Scientist: The target is a Ner winged helix-turn-helix DNA-binding domain-containing protein from Pseudomonadota: MRQHQRIKASLQLRGTSLSAIARQLEVRASTVTTVSQGLRRSERIESAIAGALGLAPRDLWPERYQQRTEGEAPQ

The starting nanobody, numbered sequentially along its chain, is: EVQLVESGGGLVQPGRSLTLSCAASGFTVRGAGMGWYRQAPGKQRELVAAISGGMLRYADSVKGRFTISRDNAKNSIYLQMNSLRPEDTALYYCAAVVVRGGLKLYWGQGTQVTVSS

The two are predicted to dock like this:
Amino acid sequence: MRQHQRIKASLQLRGTSLSAIARQLEVRASTVTTVSQGLRRSERIESAIAGALGLAPRDLWPERYQQRTEGEAPQ
Amino acid sequence: EVQLVESGGGLVQPGRSLTLSCAASGFTVRGAGMGWYRQAPGKQRELVAAISGGMLRYADSVKGRFTISRDNAKNSIYLQMNSLRPEDTALYYCAAVVVRGGLKLYWGQGTQVTVSS
């Protein structure tokens, strides 16, 4: 939730918006907002948000994309 | 260490002008998305103006009155506020987004602008 507010501000400062991303992906703005809030997962939408900021999704949501490295396999 | 230091706020009469300054350190303003937000008591923080590369954006309520600018040599951004109104009264914040090893959003501590007759 706090990351969602950071994402919104960061997109504004870079001249775009979650609504613009929704139009670009041809999905409802509410869907993009829900994904940004962490209430819904979509790799496609998460990649679009991160890409608009010049990032990979794990740069924005490390916990959603906790890479399972040799020491972090499911236990 | 990244810092954003605002200055230029004050008490002014309606119809007057102020220039806000935001000096940045710890990153180069040329490569960042930057802008000004404001927050009046009891209200949400709102975008006033943004500058990123060649893009400028303004809130509808300030279009034609406020101008954002960037001086890369001084590593600073400015907000020229003309024709000030009582409803422009707020704490004004400088903000920067820097993409390096992740998303970094920085805020200044704010400078108060009070417009009162």
């Amino acid at each position: 939730m706090r990351q969602h507010q950071r994402i919104k501000a960061s997109l504004q400062l870079r001249g775009t918006s979650l609504s613009a991303i929704a139009r670009q992906l041809e999905v409802r703005a509410s869907t993009v907002t829900t994904v940004s809030q962490g209430l819904r997962r979509s790799e496609r939408i998460e990649s679009a948000i991160a890409g608009a900021l010049g990032l990979a999704p794990r740069d924005l949501w490390p916990e959603r994309y906790q890479q399972r490295t040799e020491g972090e396999a499911p236990q | 260490e990244v810092q954003l230091v605002e200055s230029g706020g004050g008490l002014v009469q309606p119809g007057r002008s102020l220039t806000l300054s935001c000096a940045a350190s710890g990153f180069t303003v040329r490569g960042a998305g930057m802008g000004w937000y404001r927050q009046a008591p009891g209200k949400q923080r709102e975008l006033v103006a943004a500058i990123s590369g060649g893009m400028l954006r303004y809130a509808d309520s300030v279009k034609g009155r406020f101008t954002i600018s960037r001086d890369n040599a001084k590593n600073s951004i400015y907000l020229q506020m003309n024709s000030l109104r009582p409803e422009d009264t707020a704490l004004y914040y400088c903000a920067a987004v820097v993409v390096r090893g992740g998303l970094k959003l920085y805020w200044g501590q704010g400078t108060q602008v009070t417009v009162s007759s």

Every structure and binding outcome here is computed rather than measured.

What does I51L/V99Y/L105N do to the nanobody? Ile51 grazes target Leu13, while Val99 and Leu105 in CDR3 rest on target Leu55 and Arg6, respectively.

Colleague: It scores far below the start, which remains the current lead. No reliable complex is predicted, so contacts cannot explain the loss.

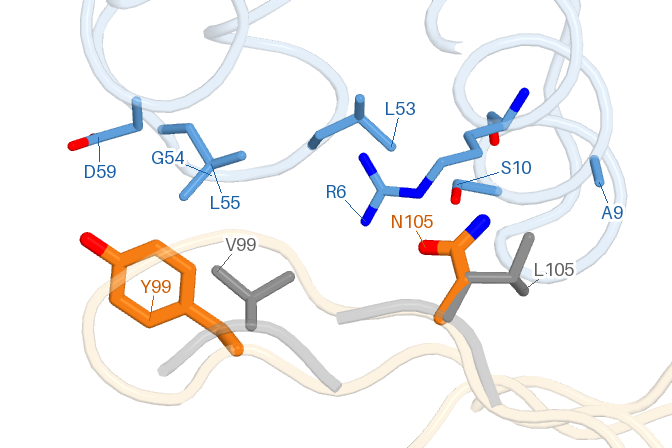
V99Y/L105N overlaid on the lead's pose near target Arg6 and Leu55, with old side chains gray, new ones orange and target residues blue. Only one of the repeated predictions is pictured each time, with dashes for its possible hydrogen bonds; a bond that most other predictions lack is treated as absent in the text.

Scientist: And G33E/G102L/L103F? Gly33 in CDR1 brushes target Leu13, and Gly102 skims target Leu55 and Asp59. Leu103 sits against target Ser10, Leu53, Leu55 and Leu60, its backbone hydrogen-bonding to target Arg6.

Colleague: A large predicted loss, with no dependable pose. Bulkier side chains may crowd CDR3 against the target's leucine patch.

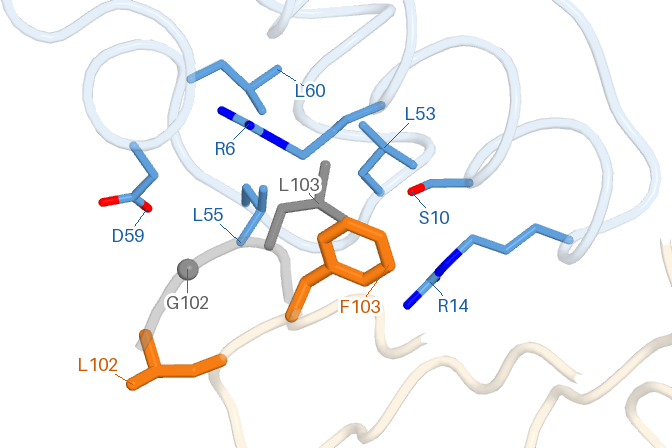
G102L/L103F near target Leu53, Leu55 and Leu60.

Scientist: What about S52T/V97A/L105I? Ser52 in CDR2 lightly touches target Leu13 and Arg14, Val97 in CDR3 covers both plus target Ser10, and Leu105 meets target Arg6.

Colleague: It is expected to be a weaker binder. Thr52 bonds to target Leu13's backbone and Ile105 adds target Ala9, but Ala97 keeps only target Ser10, and Leu103 loses target Leu53 and its bond to Arg6. Alanine may leave that helix surface underfilled.

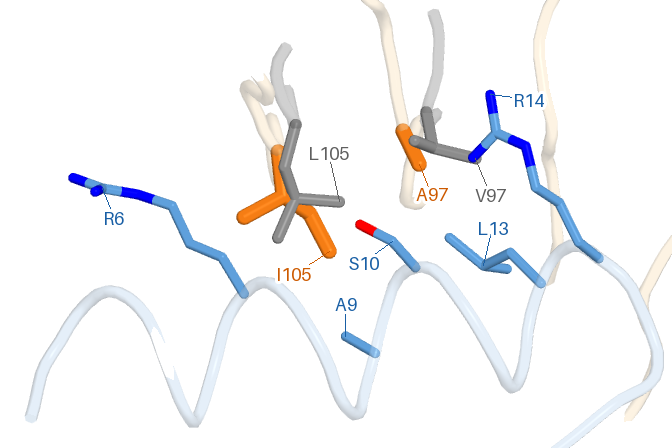
V97A/L105I beside target Arg6, Ser10, Leu13 and Arg14.

Scientist: G33D/A50L/L103V? Binder Ala50 lies against target Leu13, which Gly33 grazes, and Leu103 covers the leucine patch.

Colleague: Far inferior by the score, with no trustworthy pose. Leucine could be too large at 50, or valine too short at 103.

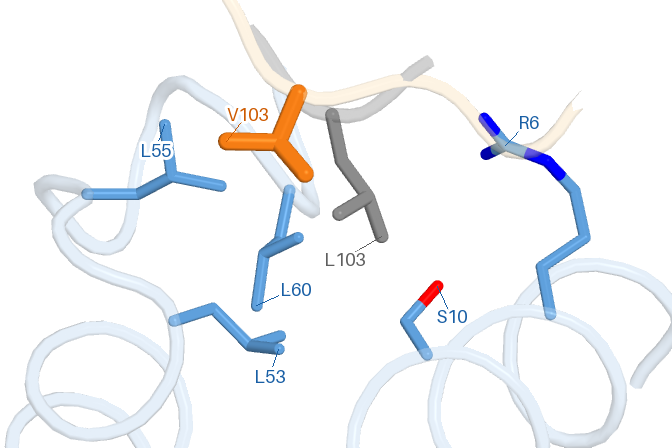
L103V overlaid on the lead's pose near target Leu53, Leu55 and Leu60.

Scientist: G35R/A50M/L105Q? Gly35 and Ala50 border target Leu13, and Leu105 leans on target Arg6.

Colleague: It is predicted to be strongly deleterious. The binding geometry is uncertain, but long side chains may not fit around target Leu13.

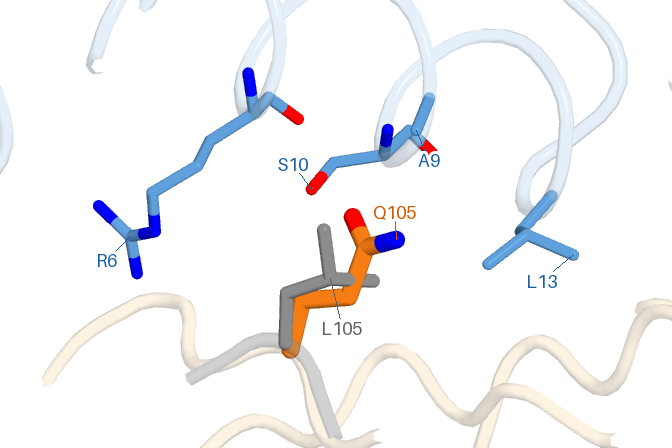
L105Q overlaid on the lead's pose near target Arg6 and Ala9.

Scientist: In M34K/G35M/A95I, all three original residues only brush target Leu13. How does it fare?

Colleague: It scores far below the current lead and lacks a credible pose. Position 34 usually points into a nanobody's core, so lysine might disturb the fold.

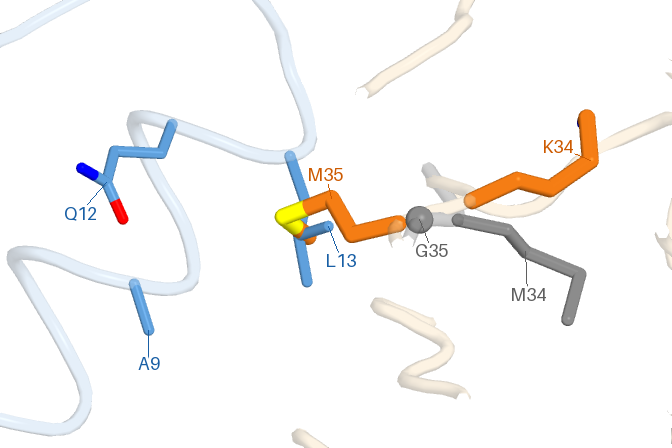
M34K/G35M overlaid on the lead's pose near target Gln12 and Leu13.

Scientist: G33V/R57H/L103E? Gly33 borders target Leu13, Leu103 covers the leucine patch, and Arg57 in CDR2 hydrogen-bonds to the backbone of target Gly15 and Thr16.

Colleague: This design is expected to be a much weaker binder. Its placement is unresolved, though burying glutamate among leucines is probably costly.

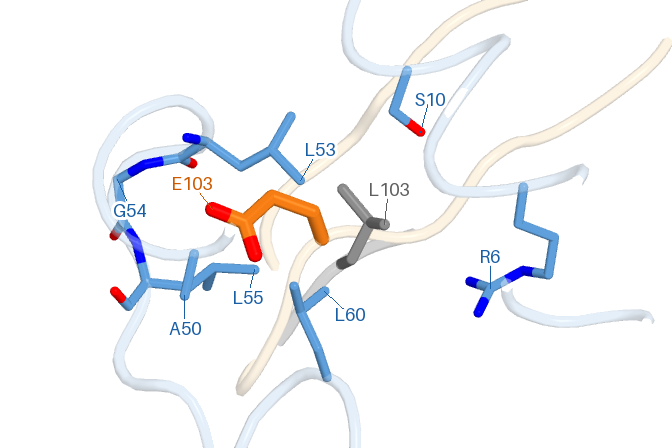
L103E overlaid on the lead's pose near target Arg6, Leu53 and Leu55.

Scientist: G33Q/M55R/L103Y? Binder Met55 rests on target Gly15, with Gly33 by target Leu13 and Leu103 on the patch.

Colleague: The predicted loss is large, and no convincing complex emerges. Tyrosine may fit the patch poorly, but its effect isn't isolated.

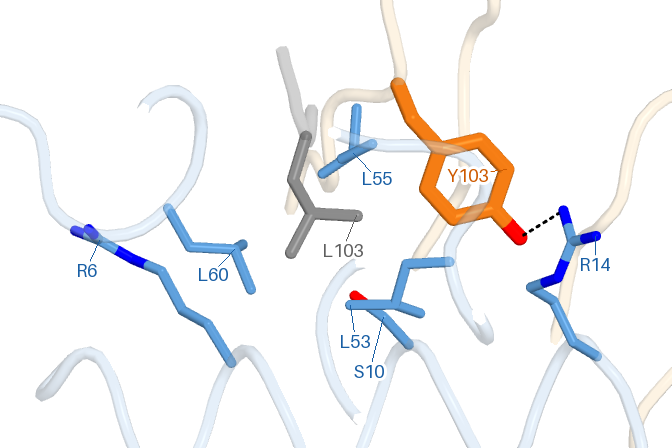
L103Y near target Leu53, Leu55 and Leu60.

Scientist: G35I/L103I/L105D? Those positions meet target Leu13, the leucine patch and target Arg6, respectively.

Colleague: It is far inferior by the score. Aspartate could in principle pair with target Arg6, but no reliable pose supports that.

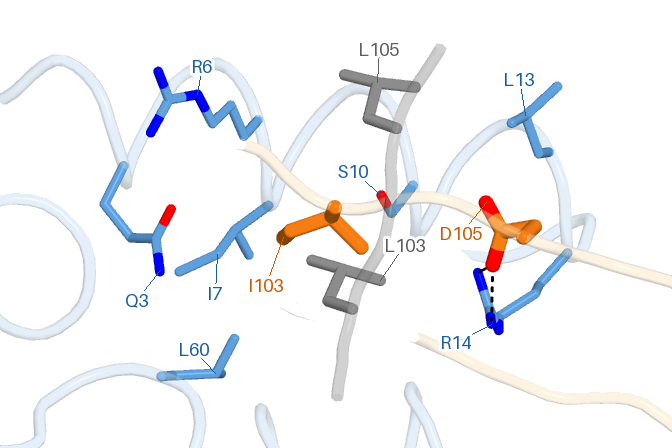
L103I/L105D near target Arg6, Ile7 and Ser10.

Scientist: S52L/R57L/L103D? Ser52 skims target Leu13 and Arg14, Arg57 bonds to the target's Gly15 loop, and Leu103 occupies the patch.

Colleague: Together they are predicted to be highly deleterious, leaving the pose uncertain. Leucine cannot make arginine's side-chain hydrogen bonds, and aspartate probably suits the hydrophobic patch badly.

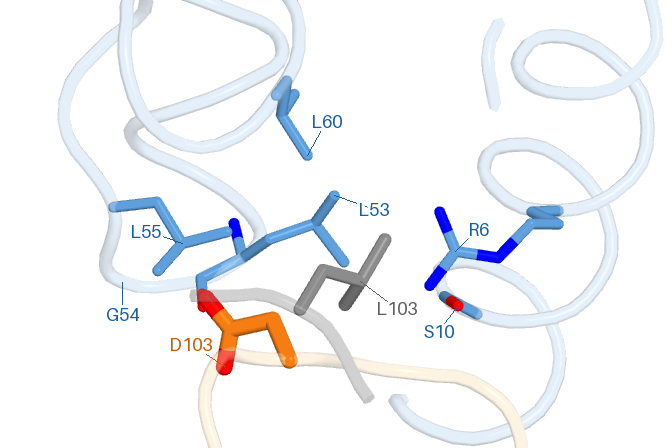
L103D overlaid on the lead's pose near target Leu53, Leu55 and Leu60.

Scientist: A96V/G102P/L105T? Ala96 grazes target Leu13, Gly102 brushes target Leu55 and Asp59, and Leu105 contacts target Arg6.

Colleague: It scores far below the current lead, without a dependable complex. Proline might block a CDR3 conformation that glycine allows.

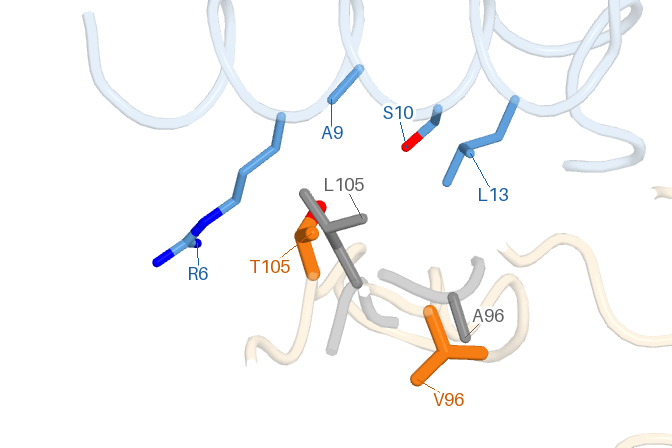
A96V/L105T near target Arg6 and Leu13.

Scientist: M34L/R57T/V97M? Met34 skims target Leu13, Arg57 bonds to target Gly15 and Thr16, and Val97 covers target Ser10, Leu13 and Arg14.

Colleague: It is predicted to be about neutral, so the start remains the current lead. Met97 keeps valine's contacts and reaches target Leu53, which Leu103 gives up. Thr57 loses the hydrogen bonds, suggesting they are either dispensable or compensated for.

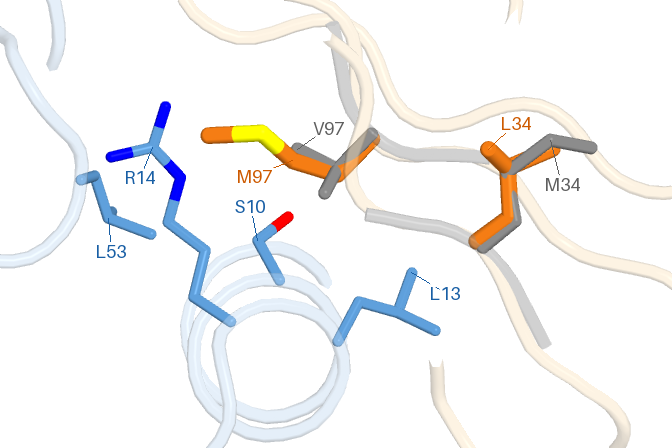
M34L/V97M near target Leu13, Arg14 and Leu53.

Scientist: R57H/A95W/L103N? Arg57 bonds to target Gly15 and Thr16, Ala95 grazes target Leu13, and Leu103 covers the leucine patch.

Colleague: It is expected to be a much weaker binder, with no reliable pose. Tryptophan may crowd target Leu13, and asparagine is probably too polar for the patch.

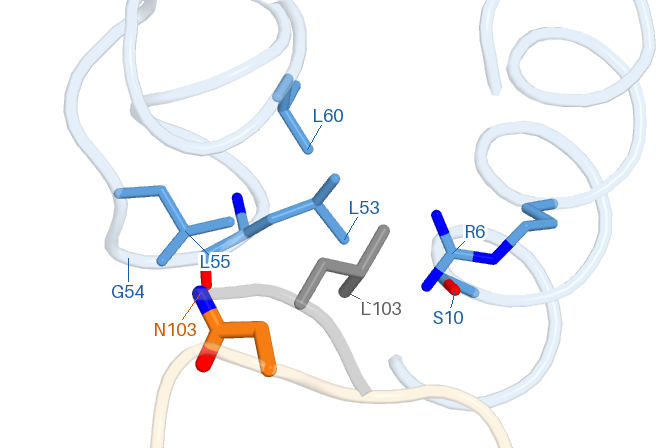
L103N overlaid on the lead's pose near target Leu53, Leu55 and Leu60.

Scientist: M55R/V97S/K104S? Met55 lies on target Gly15, Val97 against target Ser10, Leu13 and Arg14, and Lys104 just reaches target Arg6.

Colleague: A large predicted gain, making this the current lead. Ser97 hydrogen-bonds to target Ser10 and Arg14, and its backbone also bonds to that arginine. Arg55 bonds to target Arg14's backbone, while Leu103 loses target Leu53 and its bond to Arg6. Serine's hydroxyl plausibly offsets its small size by satisfying polar groups that valine, alanine and methionine cannot, though no replacement can be credited alone.

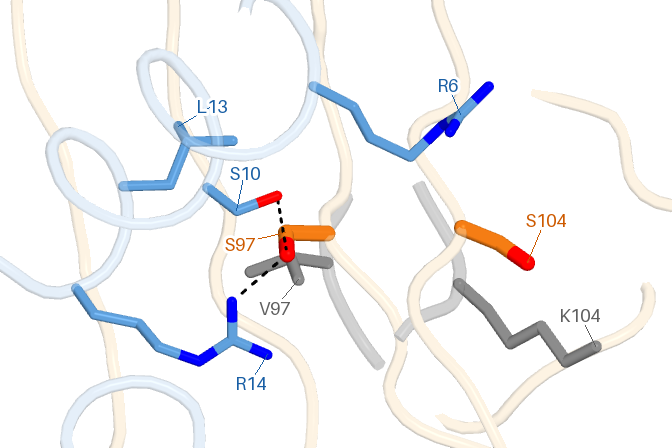
V97S/K104S near target Arg6, Ser10, Leu13 and Arg14.

Scientist: On that lead, what does S52H/R57K/V99S do? Ser52 now rests on target Arg14, Arg57 on target Gly15, and Val99 on target Leu55.

Colleague: It scores above the current lead and takes its place. Ser99 keeps target Leu55 and hydrogen-bonds to target Arg14 and the backbone of target Leu53. His52 and Lys57 retain their predecessors' contacts, and Leu103 regains target Leu53. A second hydroxyl beside target Arg14 may explain the gain, but its effect isn't isolated.

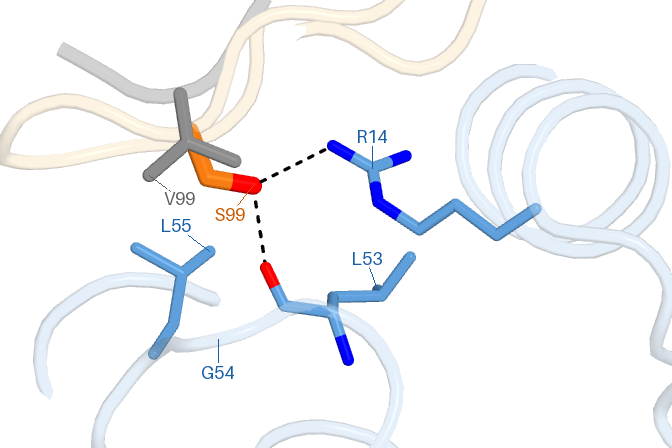
V99S near target Arg14, Leu53 and Leu55.

Scientist: S99E/G101S/S104L? Ser99 bonds to target Arg14 and Leu53, Gly101 skims target Leu55 and Asp59, and Ser104 brushes target Arg6.

Colleague: A large predicted loss, so the current lead stays. Glu99 forms a salt bridge with target Arg14 but loses target Leu53 and Leu55, and Leu104 makes no consistent contact. Binder Tyr37 regains a bond to target Ala9's backbone, while Arg55 loses target Gly15 and Leu103 loses target Leu53. Glutamate may be too long here despite its complementary charge.

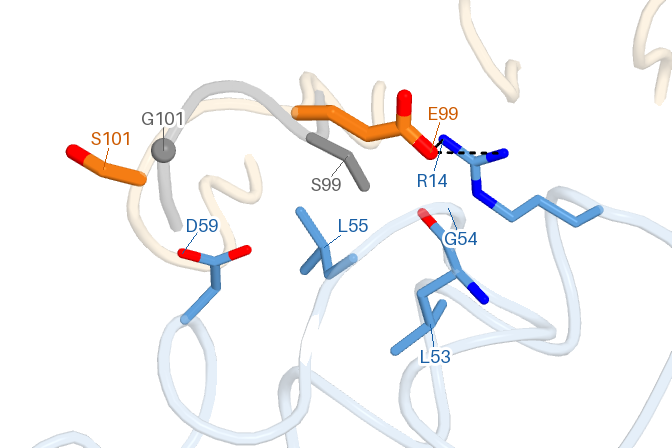
S99E/G101S near target Arg14, Leu53, Leu55 and Asp59.

Scientist: Which design is best overall?

Colleague: The one carrying S52H/M55R/R57K/V97S/V99S/K104S, which scores far above the start and has a confidently predicted interface: EVQLVESGGGLVQPGRSLTLSCAASGFTVRGAGMGWYRQAPGKQRELVAAIHGGRLKYADSVKGRFTISRDNAKNSIYLQMNSLRPEDTALYYCAASVSRGGLSLYWGQGTQVTVSS

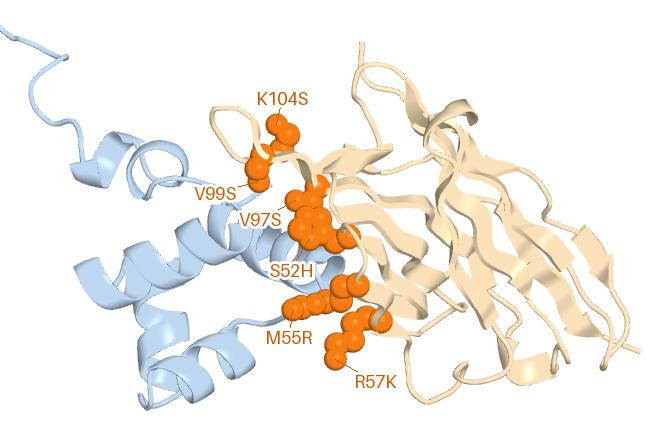
The whole final complex, target pale blue and binder pale orange, with side chains that differ from the start as orange spheres.

Scientist: What does this target want from a binder?

Colleague: The predictions favor small hydroxyl side chains at binder positions 97 and 99, hydrogen-bonding around target Ser10 and Arg14, with leucine at 103 covering target Leu53, Leu55 and Leu60. Binder Leu105 lies against target Arg6 and Ala9, while framework Tyr37 and Leu47 hold target Gln12. In CDR2, His52, Arg55 and Lys57 meet target Arg14 and Gly15, though their individual value is unclear.

The predictions also favor keeping binder positions 33, 35, 50 and 95 small around target Leu13. They disfavor replacing Leu103 or Gly102, putting large side chains at 99, or making 105 polar. Because the replacements always come in groups, each of these preferences is an inference.